# Shaping a nanobody against a family 25 glycosyl hydrolase

The target, a family 25 glycosyl hydrolase from Selenomonadaceae: MKGIDVSYANGRVNWDAVAAAGYKFAICRCTYGRHGIDETFIENVNGAHAAGLQVGAYHYSYALNVSQAIEEAEHCRKVIEDAGVLLELPVWFDMEDADGYKVKNGFAFDPNEITAMCRAFLDNIQLNCGVYASFSWLTTYIDWQSLGCAVWNAEWGPGDDIKGMMWQYTDNQHIPGAGYFDANYIYES

The starting binder, a 126-residue nanobody: EVQLVESGGGLVQPGGSLRLSCAASGRTLFLQIMAWYRQAPGKGRELVAGILNNGRAKYADSVKGRFTISRDNAKNTLYLQMNSLRPEDTAVYYCAAIRSVSVVLTKLKEEDFDYWGQGTLVTVSS

Computed backbone of the complex, before any changes:
């Protein structure tokens, strides 16, 4: 089944147009870093549910070490708990460095440390959780097979070389009446 | 709709082992937490162990180190490996499942569970 992922960056989403285009789920950013809350989280969950979509959440990591990843897990858990919303799909730990925060802070990009950070988040969130990362990060830095969790592979193009639970196949899907979104596929078995 | 069917119960001597299974059928894609509960004669139901879809687990103190919960998501099957069994482990064992991700593993309550099996009897006696 096809779905989108959204955050504050998407502004106000036309959920009826998303549903009319045949999208069945949304992954909504809930938190970022150790203290950040996406102010659009509850609005997006409620809007997606009202349009008949299934909903999950994601957390954007700014962790530089295992201790910070644990703090992020505790923060993410508390925000979801306090929101009191129903999620039908997992929470996702988004491990990337798209804005260069880790580079700017002298992060060494040690594969063992990155895998340990993912494991620490998974071990401490106490909710069903998987890992989102690019194909490059999943094959270079993250020993995803050792984590024993659902995998959301970002690999833009015609195919998915990981075939975990979910595949982000584009960051530029046009949806008439709603705009442009990251688009995803969940493998149903 | 989800259906849960337990098996593997029986009579075993103290110190023995049993492996319980729970087959899940129907719309199982979104089963987020699965658990084993037990009910001894004349007592309320109690949590034995709970497990997330990613394999992370919580155990009741009385079974830590003796019981292992696991799940095979490809077979939609929940397991409980019970070792070093004691007479106090005698109970009807129930498989249970939750759809919602917003239920925290360390804060499970009996009322959080949407689906229940019919139970399988384990008797530990000489």
């Amino acid at each position: 089944m096809k779905g989108i992922d959204v955050s504050y960056a998407n502004g106000r989403v036309n959920w009826d147009a998303v549903a009319a285009a045949g999208y069945k789920f949304a992954i909504c950013r809930c938190t970022y870093g150790r203290h950040g809350i996406d102010e659009t989280f509850i609005e997006n969950v409620n809007g997606a549910h009202a349009a008949g979509l299934q909903v999950g959440a994601y957390h954007y990591s700014y962790a530089l070490n295992v201790s910070q990843a644990i703090e992020e897990a505790e923060h993410c858990r508390k925000v979801i708990e306090d929101a009191g919303v129903l999620l039908e799909l997992p929470v996702w730990f988004d491990m990337e460095d798209a804005d260069g925060y880790k580079v700017k802070n002298g992060f060494a990009f040690d594969p063992n440390e990155i895998t340990a950070m993912c494991r620490a988040f998974l071990d401490n969130i106490q909710l069903n959780c998987g890992v989102y990362a690019s194909f490059s990060w999943l094959t270079t830095y993250i020993d995803w097979q050792s984590l024993g969790c659902a995998v959301w592979n970002a690999e833009w193009g015609p195919g998915d070389d990981i075939k975990g639970m979910m595949w982000q196949y584009t960051d530029n899907q046009h949806i008439p009446g709603a705009g442009y979104f990251d688009a995803n596929y969940i493998y149903e078995s | 709709e989800v259906q849960l069917v337990e098996s593997g119960g029986g009579l075993v001597q103290p110190g023995g082992s049993l492996r319980l299974s729970c087959a899940a059928s129907g719309r199982t894609l979104f089963l987020q937490i699965m658990a084993w509960y037990r009910q001894a004669p004349g007592k309320g139901r109690e949590l034995v162990a709970g497990i997330l879809n990613n394999g992370r687990a919580k155990y009741a103190d009385s079974v830590k180190g003796r019981f292992t919960i696991s799940r095979d998501n490809a077979k939609n099957t929940l397991y409980l490996q019970m070792n070093s069994l004691r007479p106090e482990d005698t109970a009807v064992y129930y498989c249970a499942a939750i759809r919602s991700v917003s239920v925290v593993l360390t804060k499970l309550k009996e009322e959080d569970f949407d689906y229940w099996g019919q139970g399988t009897l384990v008797t530990v006696s000489s």

The site centres on two target loops, V85 to P90 and I125 to N128, bordered by a helix carrying R77 and E81 and by C129, C149 and M165. Numbering is sequential along each chain and follows no antibody scheme.

All structures and changes in binding here are computed, and none is confirmed by measurement. Each candidate makes replacements in the reference, the best binder so far, and is compared with it.

## The CDRs and the two target loops

What happens with S to Y at position 102 and L to F at position 105? In CDR3, S102 hydrogen-bonds to the backbone of target V85, while L105 lies against target Q126 and pairs backbones with it. The candidate is expected to be a far weaker binder. No reliable pose emerges, so crowding by the rings is only a guess.

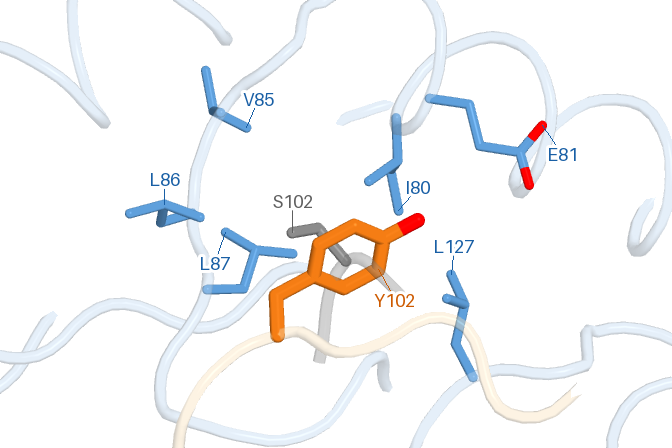
S to Y at position 102 near target V85, L86 and L87, with the old side chain gray, the new one orange and target residues blue. The close-ups each come from a single predicted structure, whose polar contacts are dashed; the text follows the consensus of the predictions, so the two can differ.

How do I to T at position 33 and N to Q at position 54 fare? I33 in CDR1 grazes target N128, and N54 in CDR2 rests on target C149. The pair comes out ahead in the prediction and becomes the reference. T33 hydrogen-bonds to target N128, although binder Q32 loses a bond there. Q54 bonds to the backbone of target L122 and L127 and contacts C129. Threonine's hydroxyl and glutamine's longer reach may both contribute.

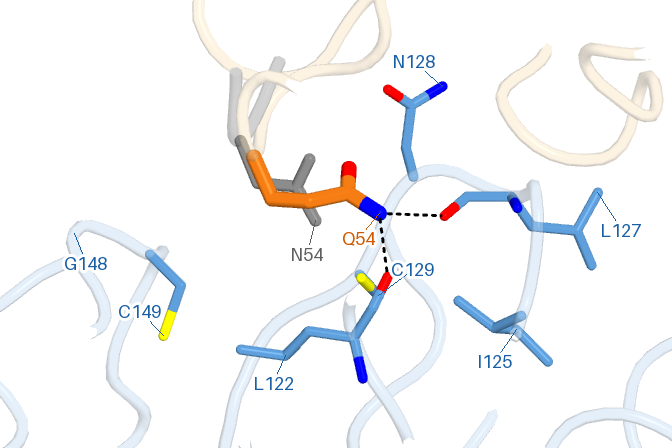
N to Q at position 54, with target L122, L127, C129 and C149.

What about L to F at position 52 with V to Y at position 104? L52 covers target Q126, L127 and N128, and V104 meets target R77, E81, Q126 and L127. Predicted affinity falls sharply. The binder cannot be placed with confidence, perhaps because one or both spaces are too tight for a ring.

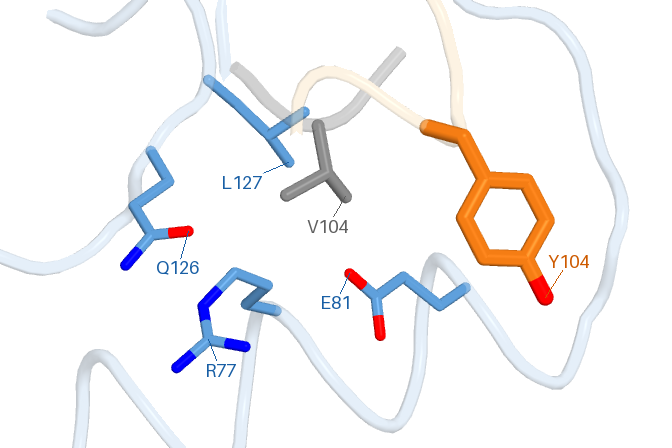
V to Y at position 104, with target R77, E81, Q126 and L127.

What follows from R to S at position 27 and L to T at position 105? R27 in CDR1 has no lasting target contact, whereas L105 lies along target Q126. This candidate comes out far behind in the prediction. It has no dependable pose, but position 105 is the likelier cause because it sits in the interface.

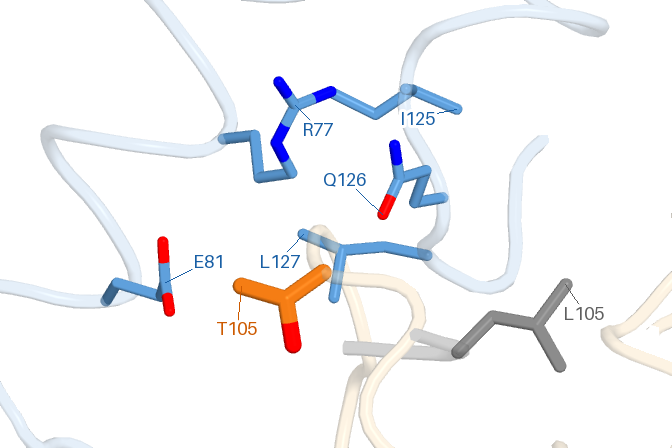
L to T at position 105, laid onto the earlier design's pose beside target I125, Q126 and L127.

How does CDR3 respond to S to N at position 100 and S to Y at position 102? S100 touches target L86 and bonds to the backbone of L87, while S102 bonds to the backbone of target V85 and L87. The pair is expected to reduce affinity greatly. N100 only skims the loop, Y102 leans on target L86, and those hydrogen bonds disappear. Small hydroxyl side chains seem better suited to approaching this backbone.

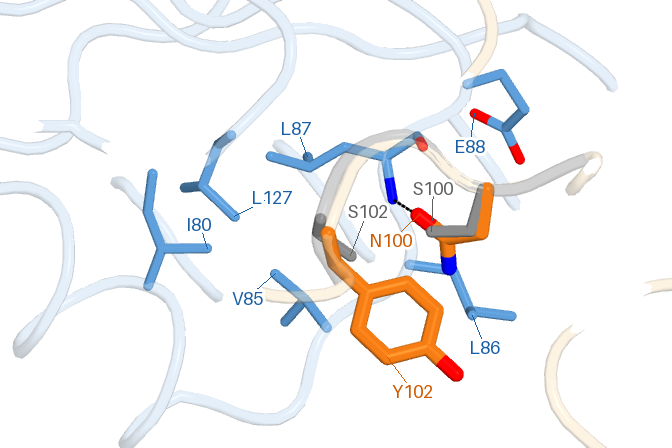
S to N at position 100 and S to Y at position 102, with target V85 to E88.

## CDR1, CDR2 and the surface around target N128

What does L to D at position 31 do? L31 sits against target P90 and M165. The candidate is expected to be a weaker binder. D31 keeps both contacts and adds a bond from its backbone to target N128, while binder L52 loses touch with that residue. Placing a charge against a nonpolar patch probably costs more than the bond returns.

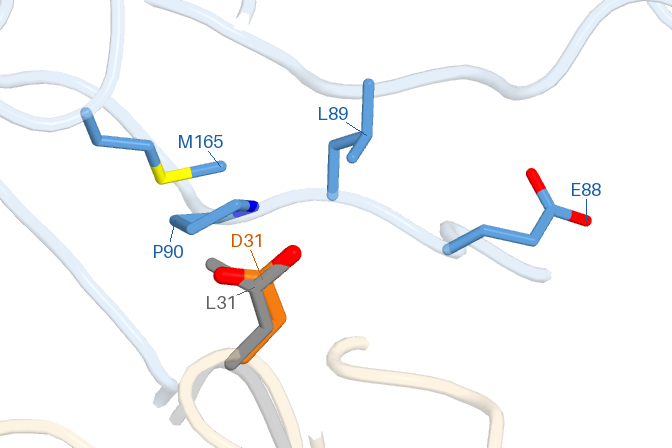
L to D at position 31, with target L89, P90 and M165.

How do L to F at position 52 and Q to I at position 54 work together? L52 spans target Q126 to N128, and Q54 bonds to the backbone of target L122 and L127. The prediction puts this candidate far behind, without a trustworthy pose. Isoleucine cannot make glutamine's side-chain bonds, and phenylalanine may also fit poorly.

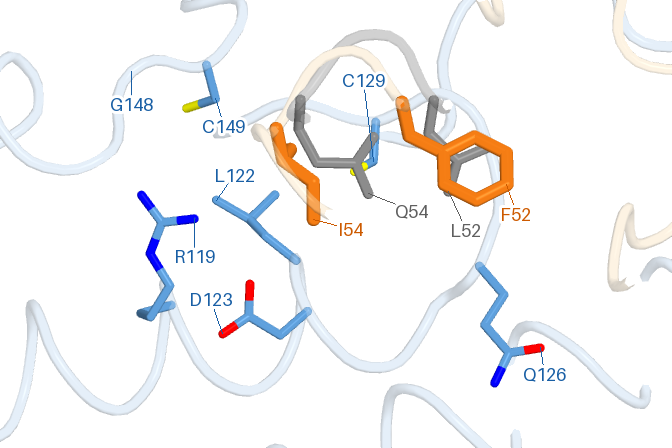
Q to I at position 54 and L to F at position 52, with target L122, Q126 and C129.

What comes of R to S at position 27 with Q to F at position 54? R27 has no steady partner, while Q54 holds the target backbone at L122 and L127. These replacements are expected to reduce affinity. S27 finds no partner either. F54 settles on target C149 and A150 without those bonds, and binder N53 loses its bond to the backbone of target C129. Nonpolar contact appears a poor substitute here.

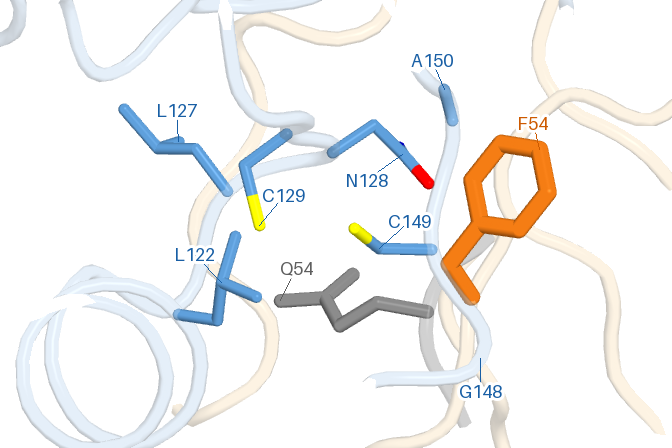
Q to F at position 54, with target L122, L127, C149 and A150.

Where do L to Y at position 31 and T to A at position 106 lead? L31 contacts target P90 and M165, and T106 in CDR3 touches and hydrogen-bonds to target Q126. The candidate is expected to be a stronger binder, and both replacements carry forward. Y31 keeps the same partners, and A106 bonds to target Q126 through its own backbone. Binder N53 and Q54 gain bonds to the backbone of target A150 and C129, respectively. The ring may cover the nonpolar patch better, but neither replacement is tested alone.

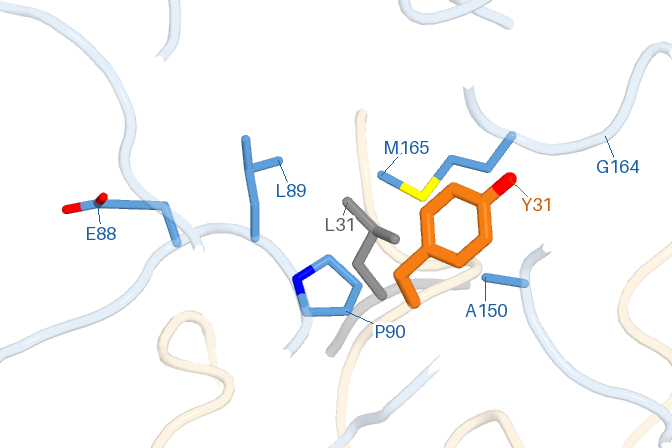
L to Y at position 31, with target L89, P90 and M165.

What if CDR2 takes L to Y at position 52 and Q to Y at position 54? L52 lies over target Q126 to N128, and Q54 now bonds to the backbone of target L122, L127 and C129. A large loss of affinity is predicted. With no reliable pose, one can only infer that the rings disrupt a close fit.

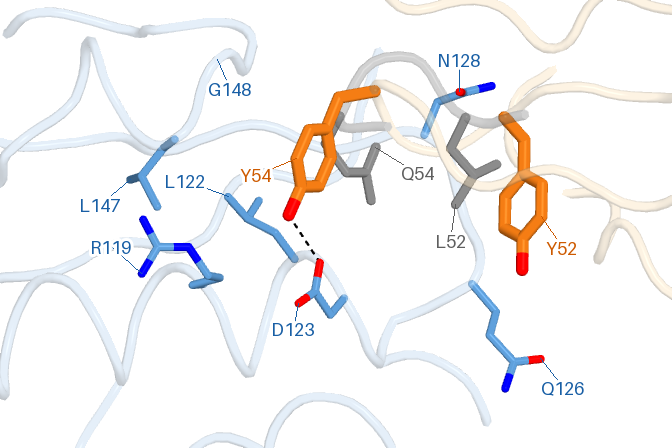
Q to Y at position 54 and L to Y at position 52, with target L122, Q126 and N128.

Does N to S at position 53 matter? N53 bonds to target N128 and to the backbone of target C129 and A150. This single replacement is expected to enhance affinity and joins the reference. S53 keeps the bonds to target N128 and nestles against it, while giving up the other two. A closer fit by the smaller side chain may outweigh the lost bonds.

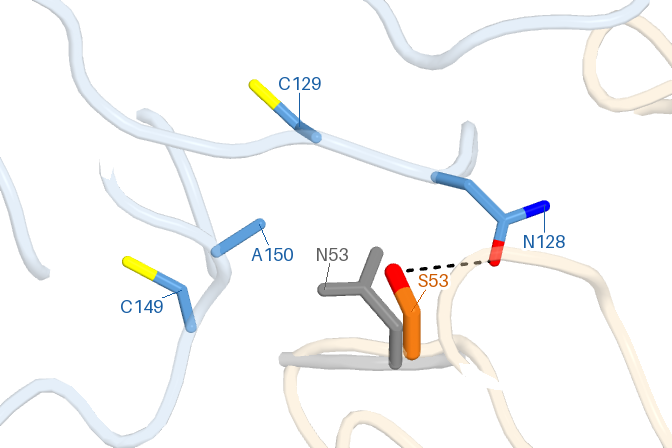
N to S at position 53, with target N128, C129 and A150.

## The target's Q126 loop and the edges of the site

What is the effect of R to Q at position 56 and V to G at position 104? R56 in CDR2 only brushes target D123, while V104 bridges target R77, E81 and Q126. The candidate falls far behind in the prediction. Q56 bonds to the backbone of target D123, but G104 makes little contact. Binder L105 and A106 lose contacts with target Q126, and binder K107 loses its salt bridge to target E81. Removing the valine side chain plausibly loosens this whole stretch.

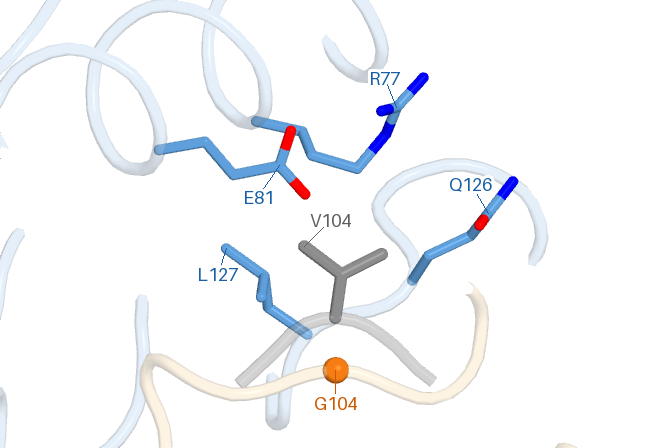
V to G at position 104, with target R77, E81 and Q126.

How does Q to Y at position 54 combine with A to V at position 106? Q54 bonds to the target backbone at L122, L127 and C129, and the backbone of A106 bonds to target Q126. Much weaker binding is expected, and the pose is uncertain. Losing glutamine's bonds is a plausible cause, though valine may contribute.

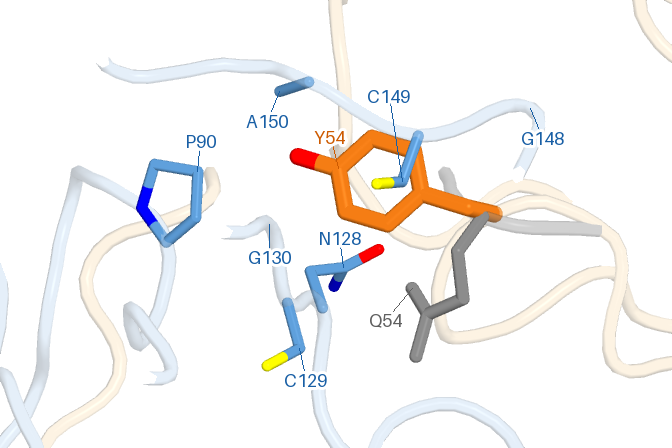
Q to Y at position 54, laid onto the earlier design's pose beside target N128, C129 and C149.

What about S to N at position 53 with V to W at position 104? S53 engages target N128, and V104 touches target R77, E81 and Q126. This pair comes out behind in the prediction. N53 regains its earlier bonds and W104 additionally reaches target I80 and L127, but binder S100 and V101 lose their bonds to target L87, even as binder S102 gains one. Tryptophan may displace CDR3, although undoing the favorable serine could itself explain the result.

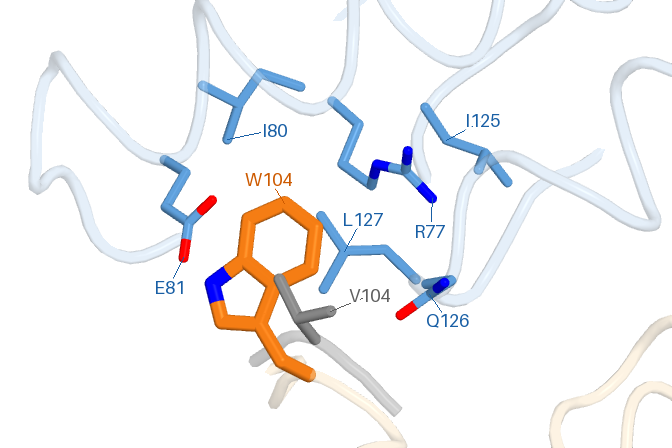
V to W at position 104, with target R77, I80, E81 and L127.

What does L to T at position 105 do alone? L105 rests against target Q126 and shares a backbone hydrogen bond with it. The replacement is expected to reduce affinity steeply, leaving no dependable pose. Threonine is shorter and branches nearer the backbone, so it may disturb both interactions.

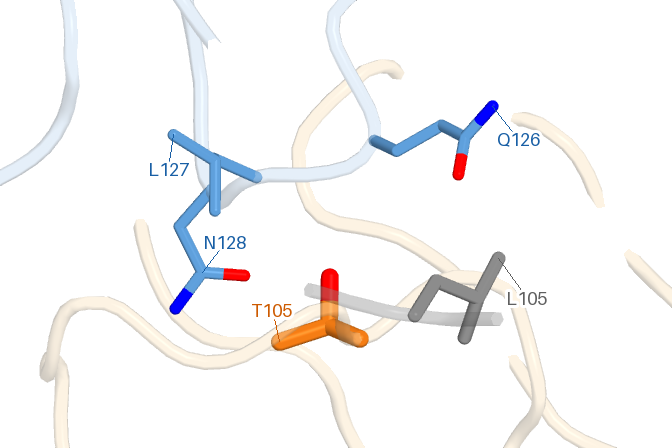
L to T at position 105, with target Q126, L127 and N128.

How does CDR1 respond to F to M at position 30 and T to A at position 33? F30 lightly touches target M165 and Y187, and T33 hydrogen-bonds to target N128. The candidate is expected to be a weaker binder. M30 grazes only target M165, and A33 bonds to target N128 through its backbone. The missing hydroxyl may matter, but the two effects cannot be separated.

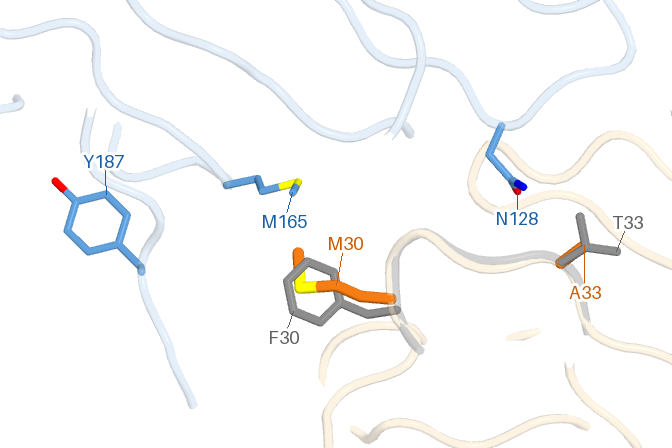
F to M at position 30 and T to A at position 33, with target N128, M165 and Y187.

## The whole interface

The best design carries Y31, T33, S53, Q54 and A106, and is expected to be a far stronger binder than the start.

Its sequence: EVQLVESGGGLVQPGGSLRLSCAASGRTLFYQTMAWYRQAPGKGRELVAGILSQGRAKYADSVKGRFTISRDNAKNTLYLQMNSLRPEDTAVYYCAAIRSVSVVLAKLKEEDFDYWGQGTLVTVSS

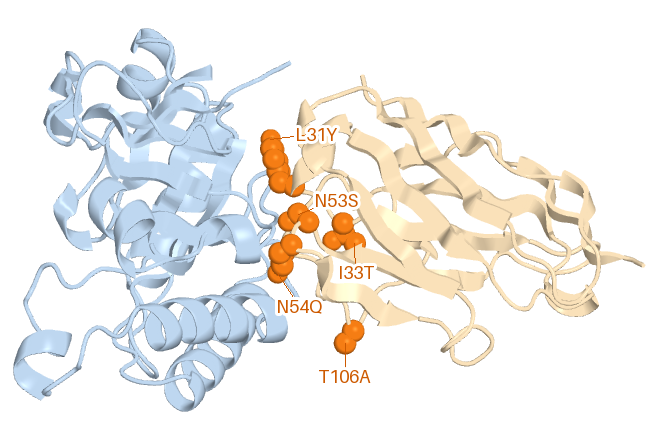
The final complex, with the target pale blue, the binder pale orange and side chains that differ from the start as orange spheres.

The predictions favor a binder that hydrogen-bonds to the backbone of both target loops. In CDR2, that means the long amide of Q54, with compact, polar S53 and CDR1's T33 engaging target N128 and aliphatic L52 alongside. Position 31 suits an uncharged, bulky side chain against target P90 and M165.

In CDR3, the predictions favor small serines at 100 and 102 around V101, which pairs backbones with target L87. Aliphatic V104 and L105, followed by a small residue at 106, hold target Q126, while binder K107 meets the charge of target E81.

They disfavor aspartate at 31, threonine at 105 and nonpolar or aromatic substitutes for Q54. Rings at 52, 102 or 104 and glycine at 104 also look best avoided, although that evidence, like the evidence at 54, comes from paired replacements.